Reshaping a nanobody interface on a Zobellviridae coil-containing protein

The starting design was a nanobody lying across a mostly helical surface of its target, a coil-containing protein from unclassified Zobellviridae. All structures here were computed, and each verdict on binding is a prediction from a modelled interface, not a measurement.

Target sequence: MNIEELVAAISEKKSACRQLDKLIINIETEKVVKIAGAGGYYSHSYHDDGMVDAQLQLLRLHRHELQRDLDSLLKKQETLNLLLSGEGL

Starting nanobody, numbered sequentially rather than by an antibody scheme: ELQLVESGGGLVQAGGSLTVSCAASGFLSSDSIMGWSRQAPGKERELVAMIRYSGRTYYADTVEGRFTISRDNAKNTLYLQMNSLKPEDTAMYYCVAADISFSSGGLSYSFYWGQGTQVTVSG

Predicted starting complex, target first:
């Protein structure tokens, strides 16, 4: 992975985190079962609080995994920046 | 559309073991997550275990060390091996799945659940 690819991967992961945060907030606020895609969602017309909770638990675990991926990429970027600044020979 | 069908529920004595399974008919990507959620009478649903396509797992504190989740990606089948069962484990056990992907066009998200299988622990 080159520097340009690393920067792009970080940007993409940050965007994924923001999109998932918005989905989680919308489900927390509306209290409905959702199947969502870009620009829309599918839902059943009635609420099942247990399925809303299960959905949120899965999404929050996934959000945690995205953060771990982002932190790993940011650590790689920090290491490369240190090497480039220290080895600017 | 993906369908999830649970089986293997039943009556078991406290201290016993039981395996429940979930067959998925349809496509789940390599980004998919599958899990088991349970609901006891008068209680809210609880996510008891989760497994990613990669095999990484999560367990609720109430079941860790006693329950083992596994998935067979070739068969699209999810398992929950339940050992050292307690009366408190009595619940309807639901298979759940999520498939989540991201692109420049946005988030694609699908969530599925089955009708459940009853596990009853007596004693």
């Amino acid at each position: 992975m080159n520097i340009e690819e690393l920067v792009a991967a970080i940007s993409e992961k940050k965007s994924a985190c923001r999109q998932l945060d918005k989905l989680i907030i919308n489900i927390e606020t509306e209290k409905v079962v959702k199947i969502a895609g870009a620009g829309g969602y599918y839902s059943h017309s009635y609420h099942d609080d247990g399925m809303v909770d299960a959905q949120l638990q899965l999404l929050r675990l996934h959000r945690h995994e995205l953060q771990r991926d982002l932190d790993s990429l940011l650590k790689k970027q920090e290491t490369l920046n240190l090497l480039l600044s220290g080895e600017g020979l | 559309e993906l369908q999830l069908v649970e089986s293997g529920g039943g009556l078991v004595q406290a201290g016993g073991s039981l395996t429940v399974s979930c067959a998925a008919s349809g496509f789940l990507s390599s980004d998919s997550i599958m899990g088991w959620s349970r609901q006891a009478p008068g209680k809210e649903r609880e996510l008891v275990a989760m497994i990613r396509y990669s095999g990484r797992t999560y367990y609720a504190d109430t079941v860790e060390g006693r329950f083992t989740i596994s998935r067979d990606n070739a068969k699209n089948t999810l398992y929950l091996q339940m050992n050292s069962l307690k009366p408190e484990d009595t619940a309807m056990y639901y298979c759940v799945a999520a498939d989540i992907s991201f692109s420049s066009g946005g988030l694609s998200y699908s969530f599925y659940w089955g009708q459940g299988t009853q596990v009853t622990v007596s004693g």

The binder's CDR3 loop supplied much of the packing, with F102 against target A16, Q19 and L20, Y109 against target L23, I35, Q55 and L59, and F111 against target M51, A54, Q55 and L58. I33 in CDR1 touched target H62. In CDR2, M50 covered target L58 and L61, R52 hydrogen-bonded to target H62, and R56 formed a salt bridge with target E65. Framework R45 paired with target D48. Each mutant was built on the running best, initially this design, and compared with it.

I33W/R56F/F111R had a strongly negative predicted effect. The mutant could not be placed reliably, so its contacts were unknown. It enlarged the side chain beside target H62, removed the charge that paired with target E65, and introduced a charge where F111 had covered a largely nonpolar patch. Any of these could have contributed.

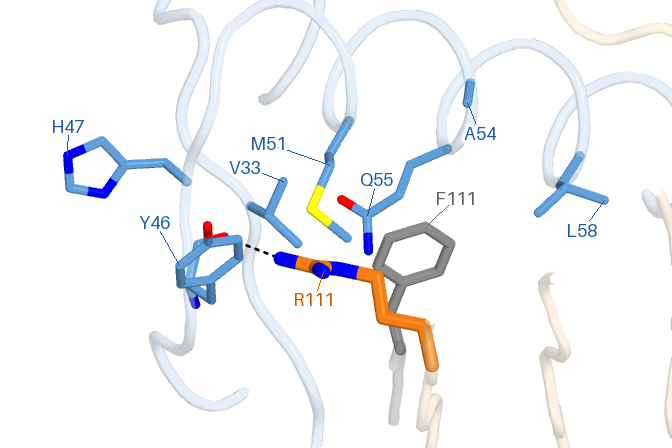
F111R near target M51, A54, Q55 and L58, with the old side chain gray, the new one orange and target residues blue. Dashes in these pictures mark polar contacts in a single prediction; the text follows the consensus of the predictions, so the two can differ.

F102I/Y109L was predicted to impair binding. Both CDR3 rings became smaller aliphatic groups, and leucine cannot make the side-chain hydrogen bond that Y109 had made to target Q55. Reduced packing was plausible, but no dependable pose emerged to show it.

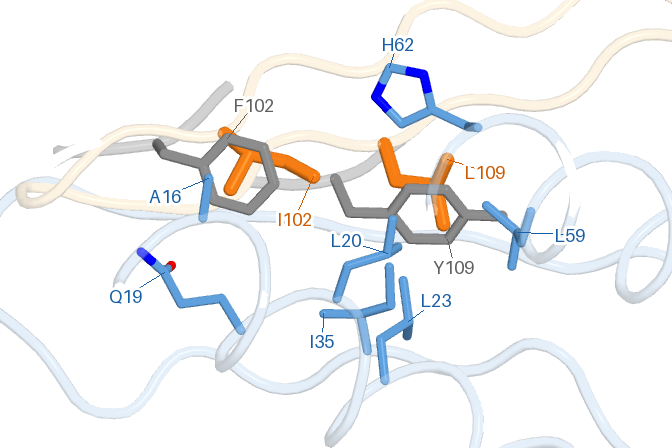
F102I and Y109L with target A16, Q19, L20, L23 and L59.

With R56W/Y58M/F111L, the modelled interaction got weaker. The changes removed the arginine facing target E65, the CDR2 ring on target L61 and the CDR3 ring on target M51 and L58. All the replacements were hydrophobic, which evidently was not enough, and their placement remained uncertain.

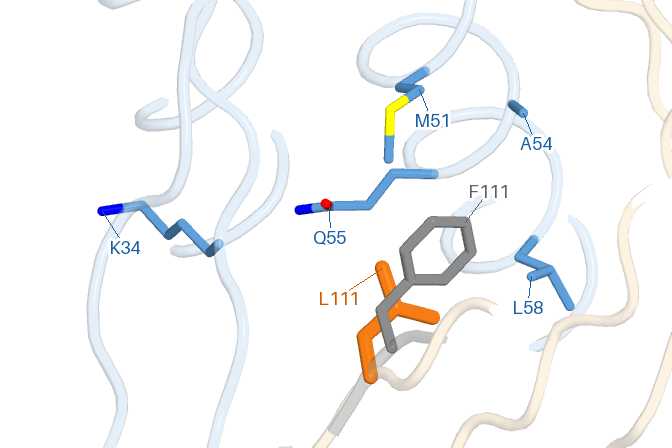
F111L beside target M51, A54, Q55 and L58.

For Y109N/S110F, the predicted effect was negative. A short amide replaced the tyrosine spanning target L23, I35 and L59, while a ring appeared at a neighbouring position that had only grazed target I35. The new ring apparently could not compensate, although there was no trustworthy pose to inspect.

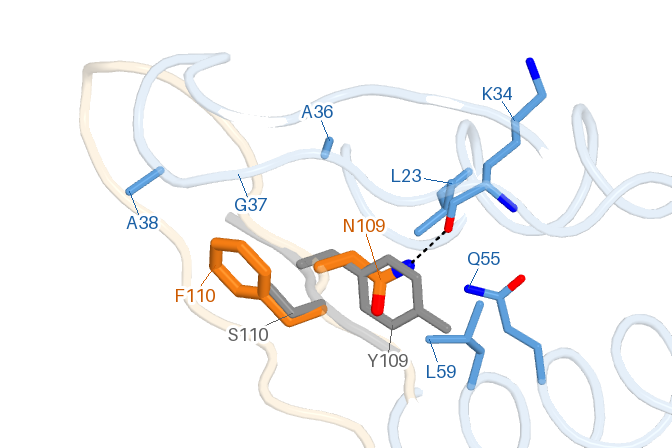
Y109N and S110F near target L23, A36, Q55 and L59.

I33V/F111N weakened the modelled interaction. Valine shortened the side chain against target H62, and asparagine replaced the ring lying over target M51, A54 and L58. The binding geometry was unresolved, so neither change could be singled out.

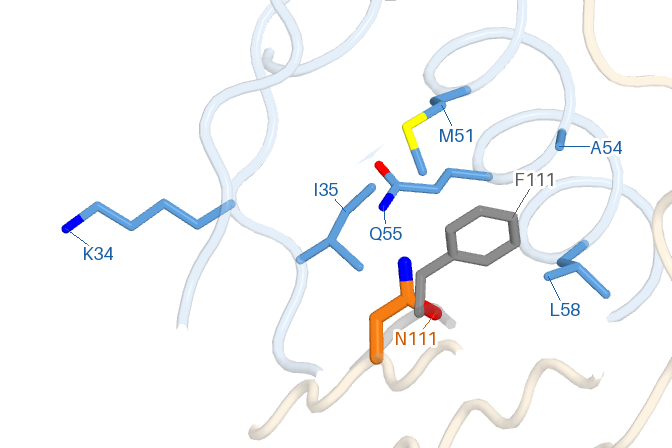
F111N with target I35, M51, A54, Q55 and L58.

R56Y/Y109I was predicted to impair binding severely. It gave up the side chains responsible for the salt bridge to target E65 and a hydrogen bond to target Q55. Those losses may have mattered, but again no reliable arrangement was found. The starting design remained the running best.

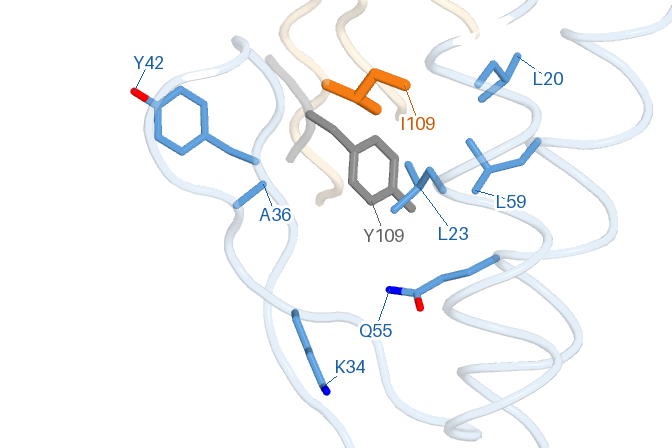
Y109I among target L20, L23, Q55 and L59.

R52A made the modelled interaction much stronger. The CDR2 arginine had hydrogen-bonded to target H62, whereas alanine packed against target L61 and E65, and the nanobody shifted. Binder L47 lost its backbone hydrogen bond to target Q57 but reached target A54, while binder I33 and M50 gained contact with target L61 and Q57, respectively. Removing the long side chain probably let the binder settle better against the helix. This mutant became the running best, with its F111 now making a backbone hydrogen bond to the target strand at A36.

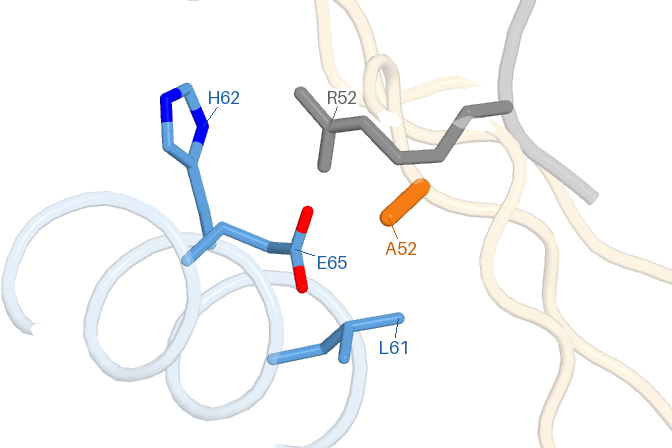
R52A beside target L61, H62 and E65.

M50D had a negative predicted effect. Methionine had lain against target Q57, L58 and L61; aspartate kept only the leucines, and binder L47 lost target A54. A carboxylate is costly to remove from water, and leucines offer it no polar partner, which probably explained the result.

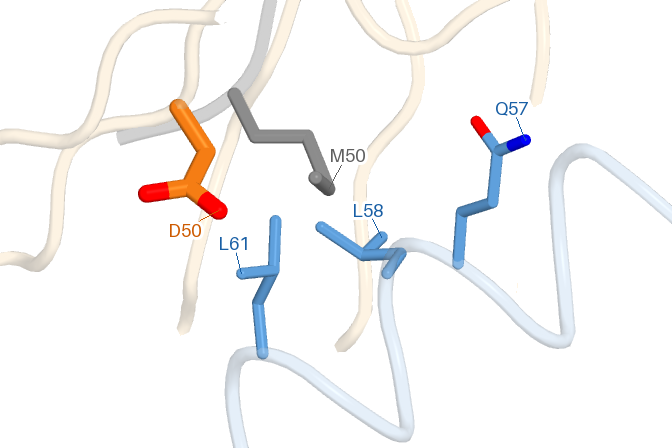
M50D facing target Q57, L58 and L61.

I33V/F111V was predicted to impair binding. V33 retained the contacts with target L58, L61 and H62. V111 still touched target Q55 but lost target L59 and the backbone bond to target A36. That pointed toward position 111, though the paired changes could not establish it.

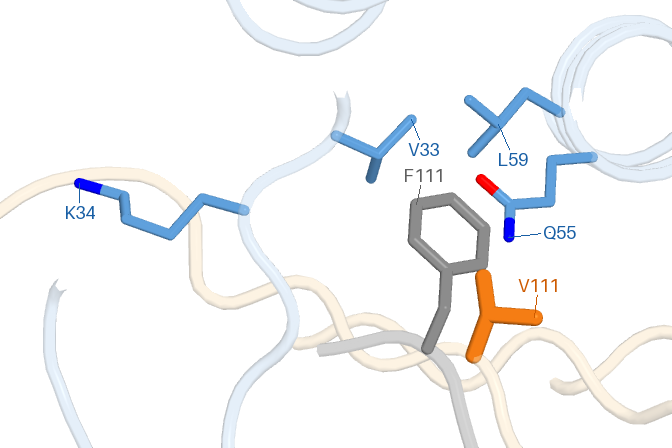
F111V near target V33, K34, Q55 and L59.

With G35E/Y58F/Y109L, the modelled interaction became far weaker. No pose was dependable enough to explain why. Binder G35 had sat just within reach of target L58, so glutamate may have forced bulk and charge into a nonpolar space. The side chains on target L61 and L23 changed too, and could have shared responsibility.

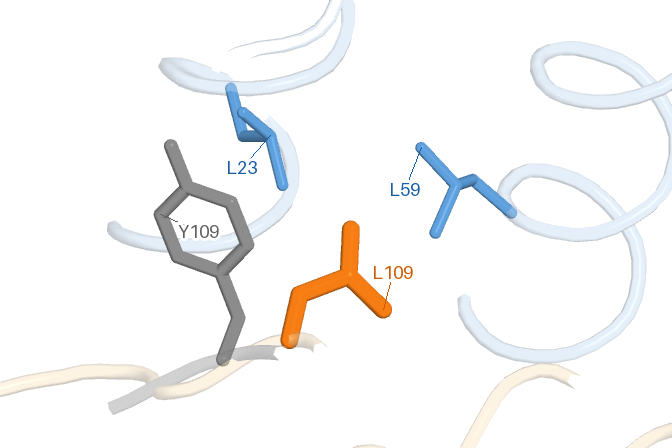
Y109L with target L23 and L59.

The predicted effect of I100T/F111V was strongly negative. In CDR3, I100 had packed against target L59 and H62, but the smaller, more polar threonine made no lasting contact. V111 lacked the backbone bond to target A36, and as the binder moved, its A52 left target L61. Loosening both CDR3 positions seemingly outweighed a new salt bridge from binder D31 to target K13.

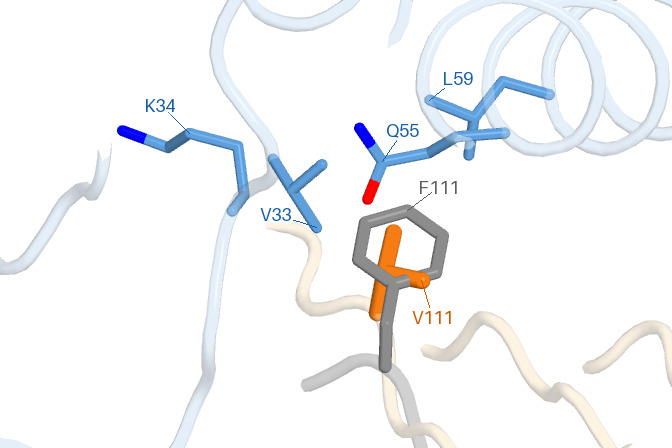
F111V alongside target V33, K34, Q55 and L59.

I33W, tried alone, weakened the modelled interaction. Tryptophan hydrogen-bonded to target H62 and touched target E65, but gave up isoleucine's packing on target L58 and L61. The pose moved, and binder L47, M50 and A52 each lost a contact gained with R52A. The large ring probably prevented that close fit.

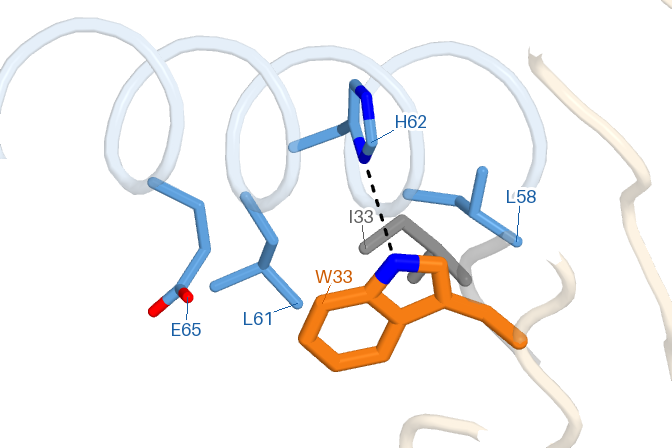
I33W among target L58, L61, H62 and E65.

S103T/Y109I left predicted binding essentially unchanged. Binder position 103 stayed peripheral. I109 kept target L23, added target L59 and hydrogen-bonded through its backbone to target S43. The tyrosine ring thus appeared replaceable in this setting, but neither change was carried forward.

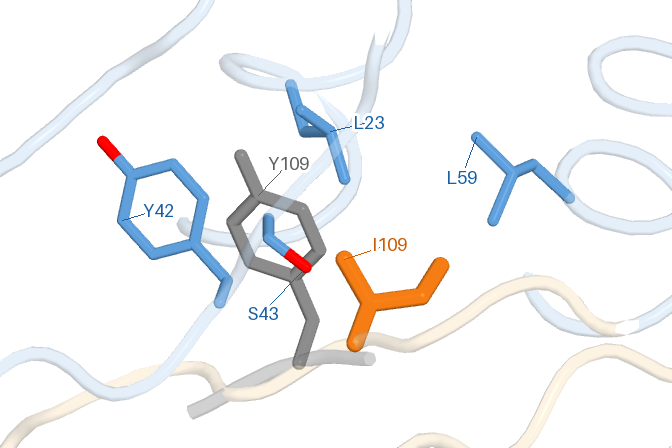
Y109I near target L23, Y42, S43 and L59.

A52L/G106N was predicted to impair binding. N106, like the glycine, only brushed target Q19. L52 kept target E65 but lost target L61, and binder I33, L47 and M50 lost the packing they had gained with R52A. Leucine, like arginine, was probably too large here.

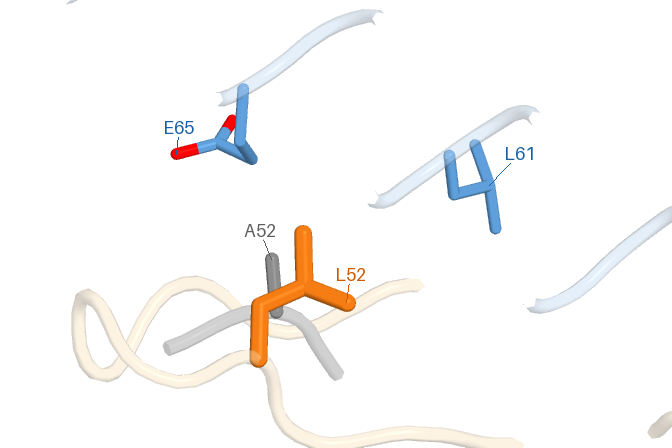
A52L beside target L61 and E65.

For A52S/Y53S/I100F, the modelled interaction got weaker. S52 traded packing on target L61 for a hydrogen bond to target E65. Binder Y53 had rested on target H62 and E65 and hydrogen-bonded to target D69, and serine maintained none of this. F100 preserved the contacts with target L59 and H62, so the CDR2 changes were the likelier cause, although binder F102 also lost target L66.

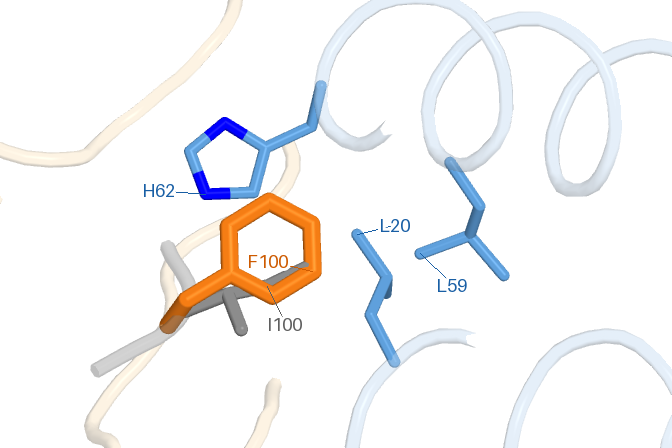
I100F with target L20, L59 and H62.

G106Q/F111Q had a negative predicted effect. Q106 remained at the fringe near target Q19. Q111 packed against target I35, Q55 and L58 and hydrogen-bonded to the target Q55 backbone, but the link to target A36 disappeared. The binder also shifted, its M50 leaving target Q57 and its A52 leaving target L61, which may have cost more than the new contacts supplied.

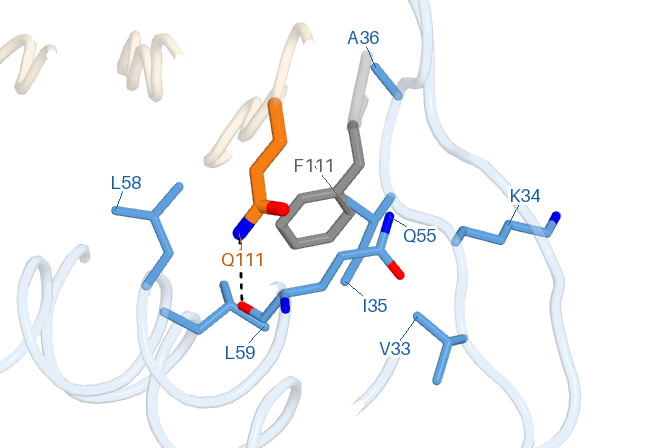
F111Q among target I35, A36, Q55 and L58.

D31E/F111N was predicted to improve binding, and it became the running best. In CDR1, D31 had scarcely reached target H62; the longer glutamate formed a salt bridge with target K13, and its backbone bonded to target H62. N111 kept the backbone link to target A36, packed against target I35 and Q55, and added a hydrogen bond to the target K34 backbone.

A short amide suits the exposed backbone of a strand, and asparagine preserved the link that the valine and glutamine mutants had lost. F111N had fared poorly earlier, but with a different partner change and before R52A. Neither change was tested alone, so the gain belonged to the pair.

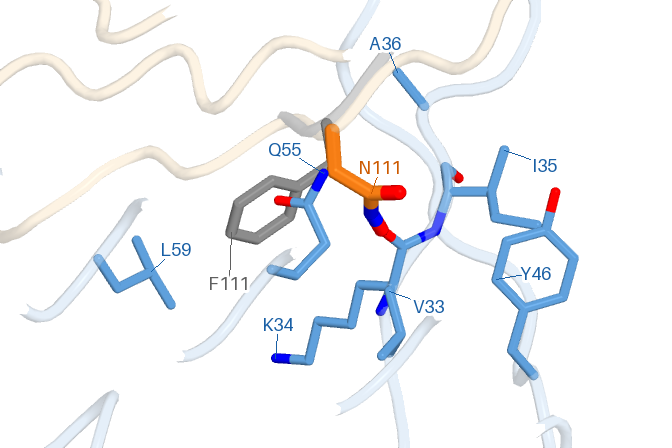
F111N beside target K34, I35, A36 and Q55.

With I33V/I100F/G106R, the predicted effect was positive, and all three changes were kept. V33 still met target L58, L61 and H62, F100 still met target L59 and H62, and R106 hardly touched target Q19. Binder E31 gained packing and a further hydrogen bond with target H62, and binder R56 reached target L61, while binder Y53 lost contacts. The smaller V33 and larger F100 may have fitted better together around the histidine, but the contacts did not clearly explain the gain.

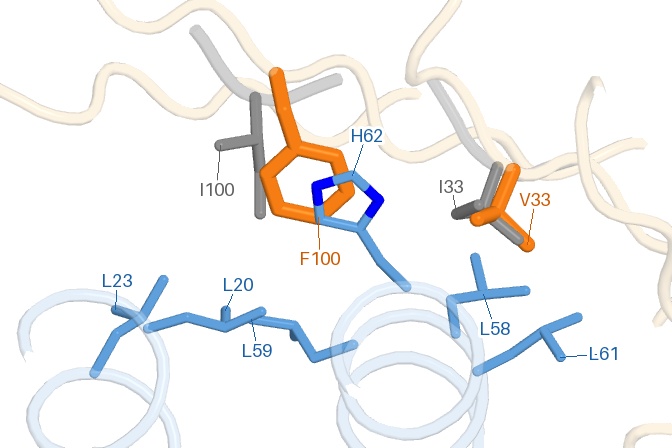
I33V and I100F with target L58, L59, L61 and H62.

That mutant was the overall best, carrying D31E/I33V/R52A/I100F/G106R/F111N. Its predicted binding was far stronger than that of the starting design, and its interface was modelled with confidence.

Final sequence: ELQLVESGGGLVQAGGSLTVSCAASGFLSSESVMGWSRQAPGKERELVAMIAYSGRTYYADTVEGRFTISRDNAKNTLYLQMNSLKPEDTAMYYCVAADFSFSSGRLSYSNYWGQGTQVTVSG

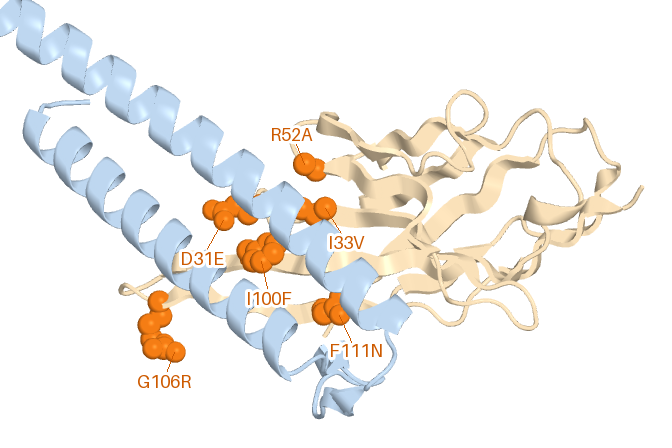
The whole final complex, with the target pale blue, the binder pale orange and side chains that differ from the start as orange spheres.

The predictions favored a binder seated closely on the target helix around L58, L61 and H62. The clearest preference was for a small alanine at binder position 52, supported by nonpolar M50 and a modest aliphatic side chain at 33. Position 100 suited a hydrophobic isoleucine or phenylalanine over target L59 and H62. Once A52 was present, the favored designs kept the backbone bond from position 111 to target A36, doing best with asparagine there alongside glutamate at 31. In the final model, that glutamate engaged target H62 rather than K13.

Around this centre, the best design retained binder F102, L107 and Y109 along the target helix from E12 to L23, W113 on target I35, M51 and A54, and the salt bridges from R45 and R56 to target D48 and E65. The predictions argued against bulk at binder positions 33 and 52, acidic groups facing the target's leucines and, less certainly because they came in combinations, small polar residues at binder positions 53 and 100.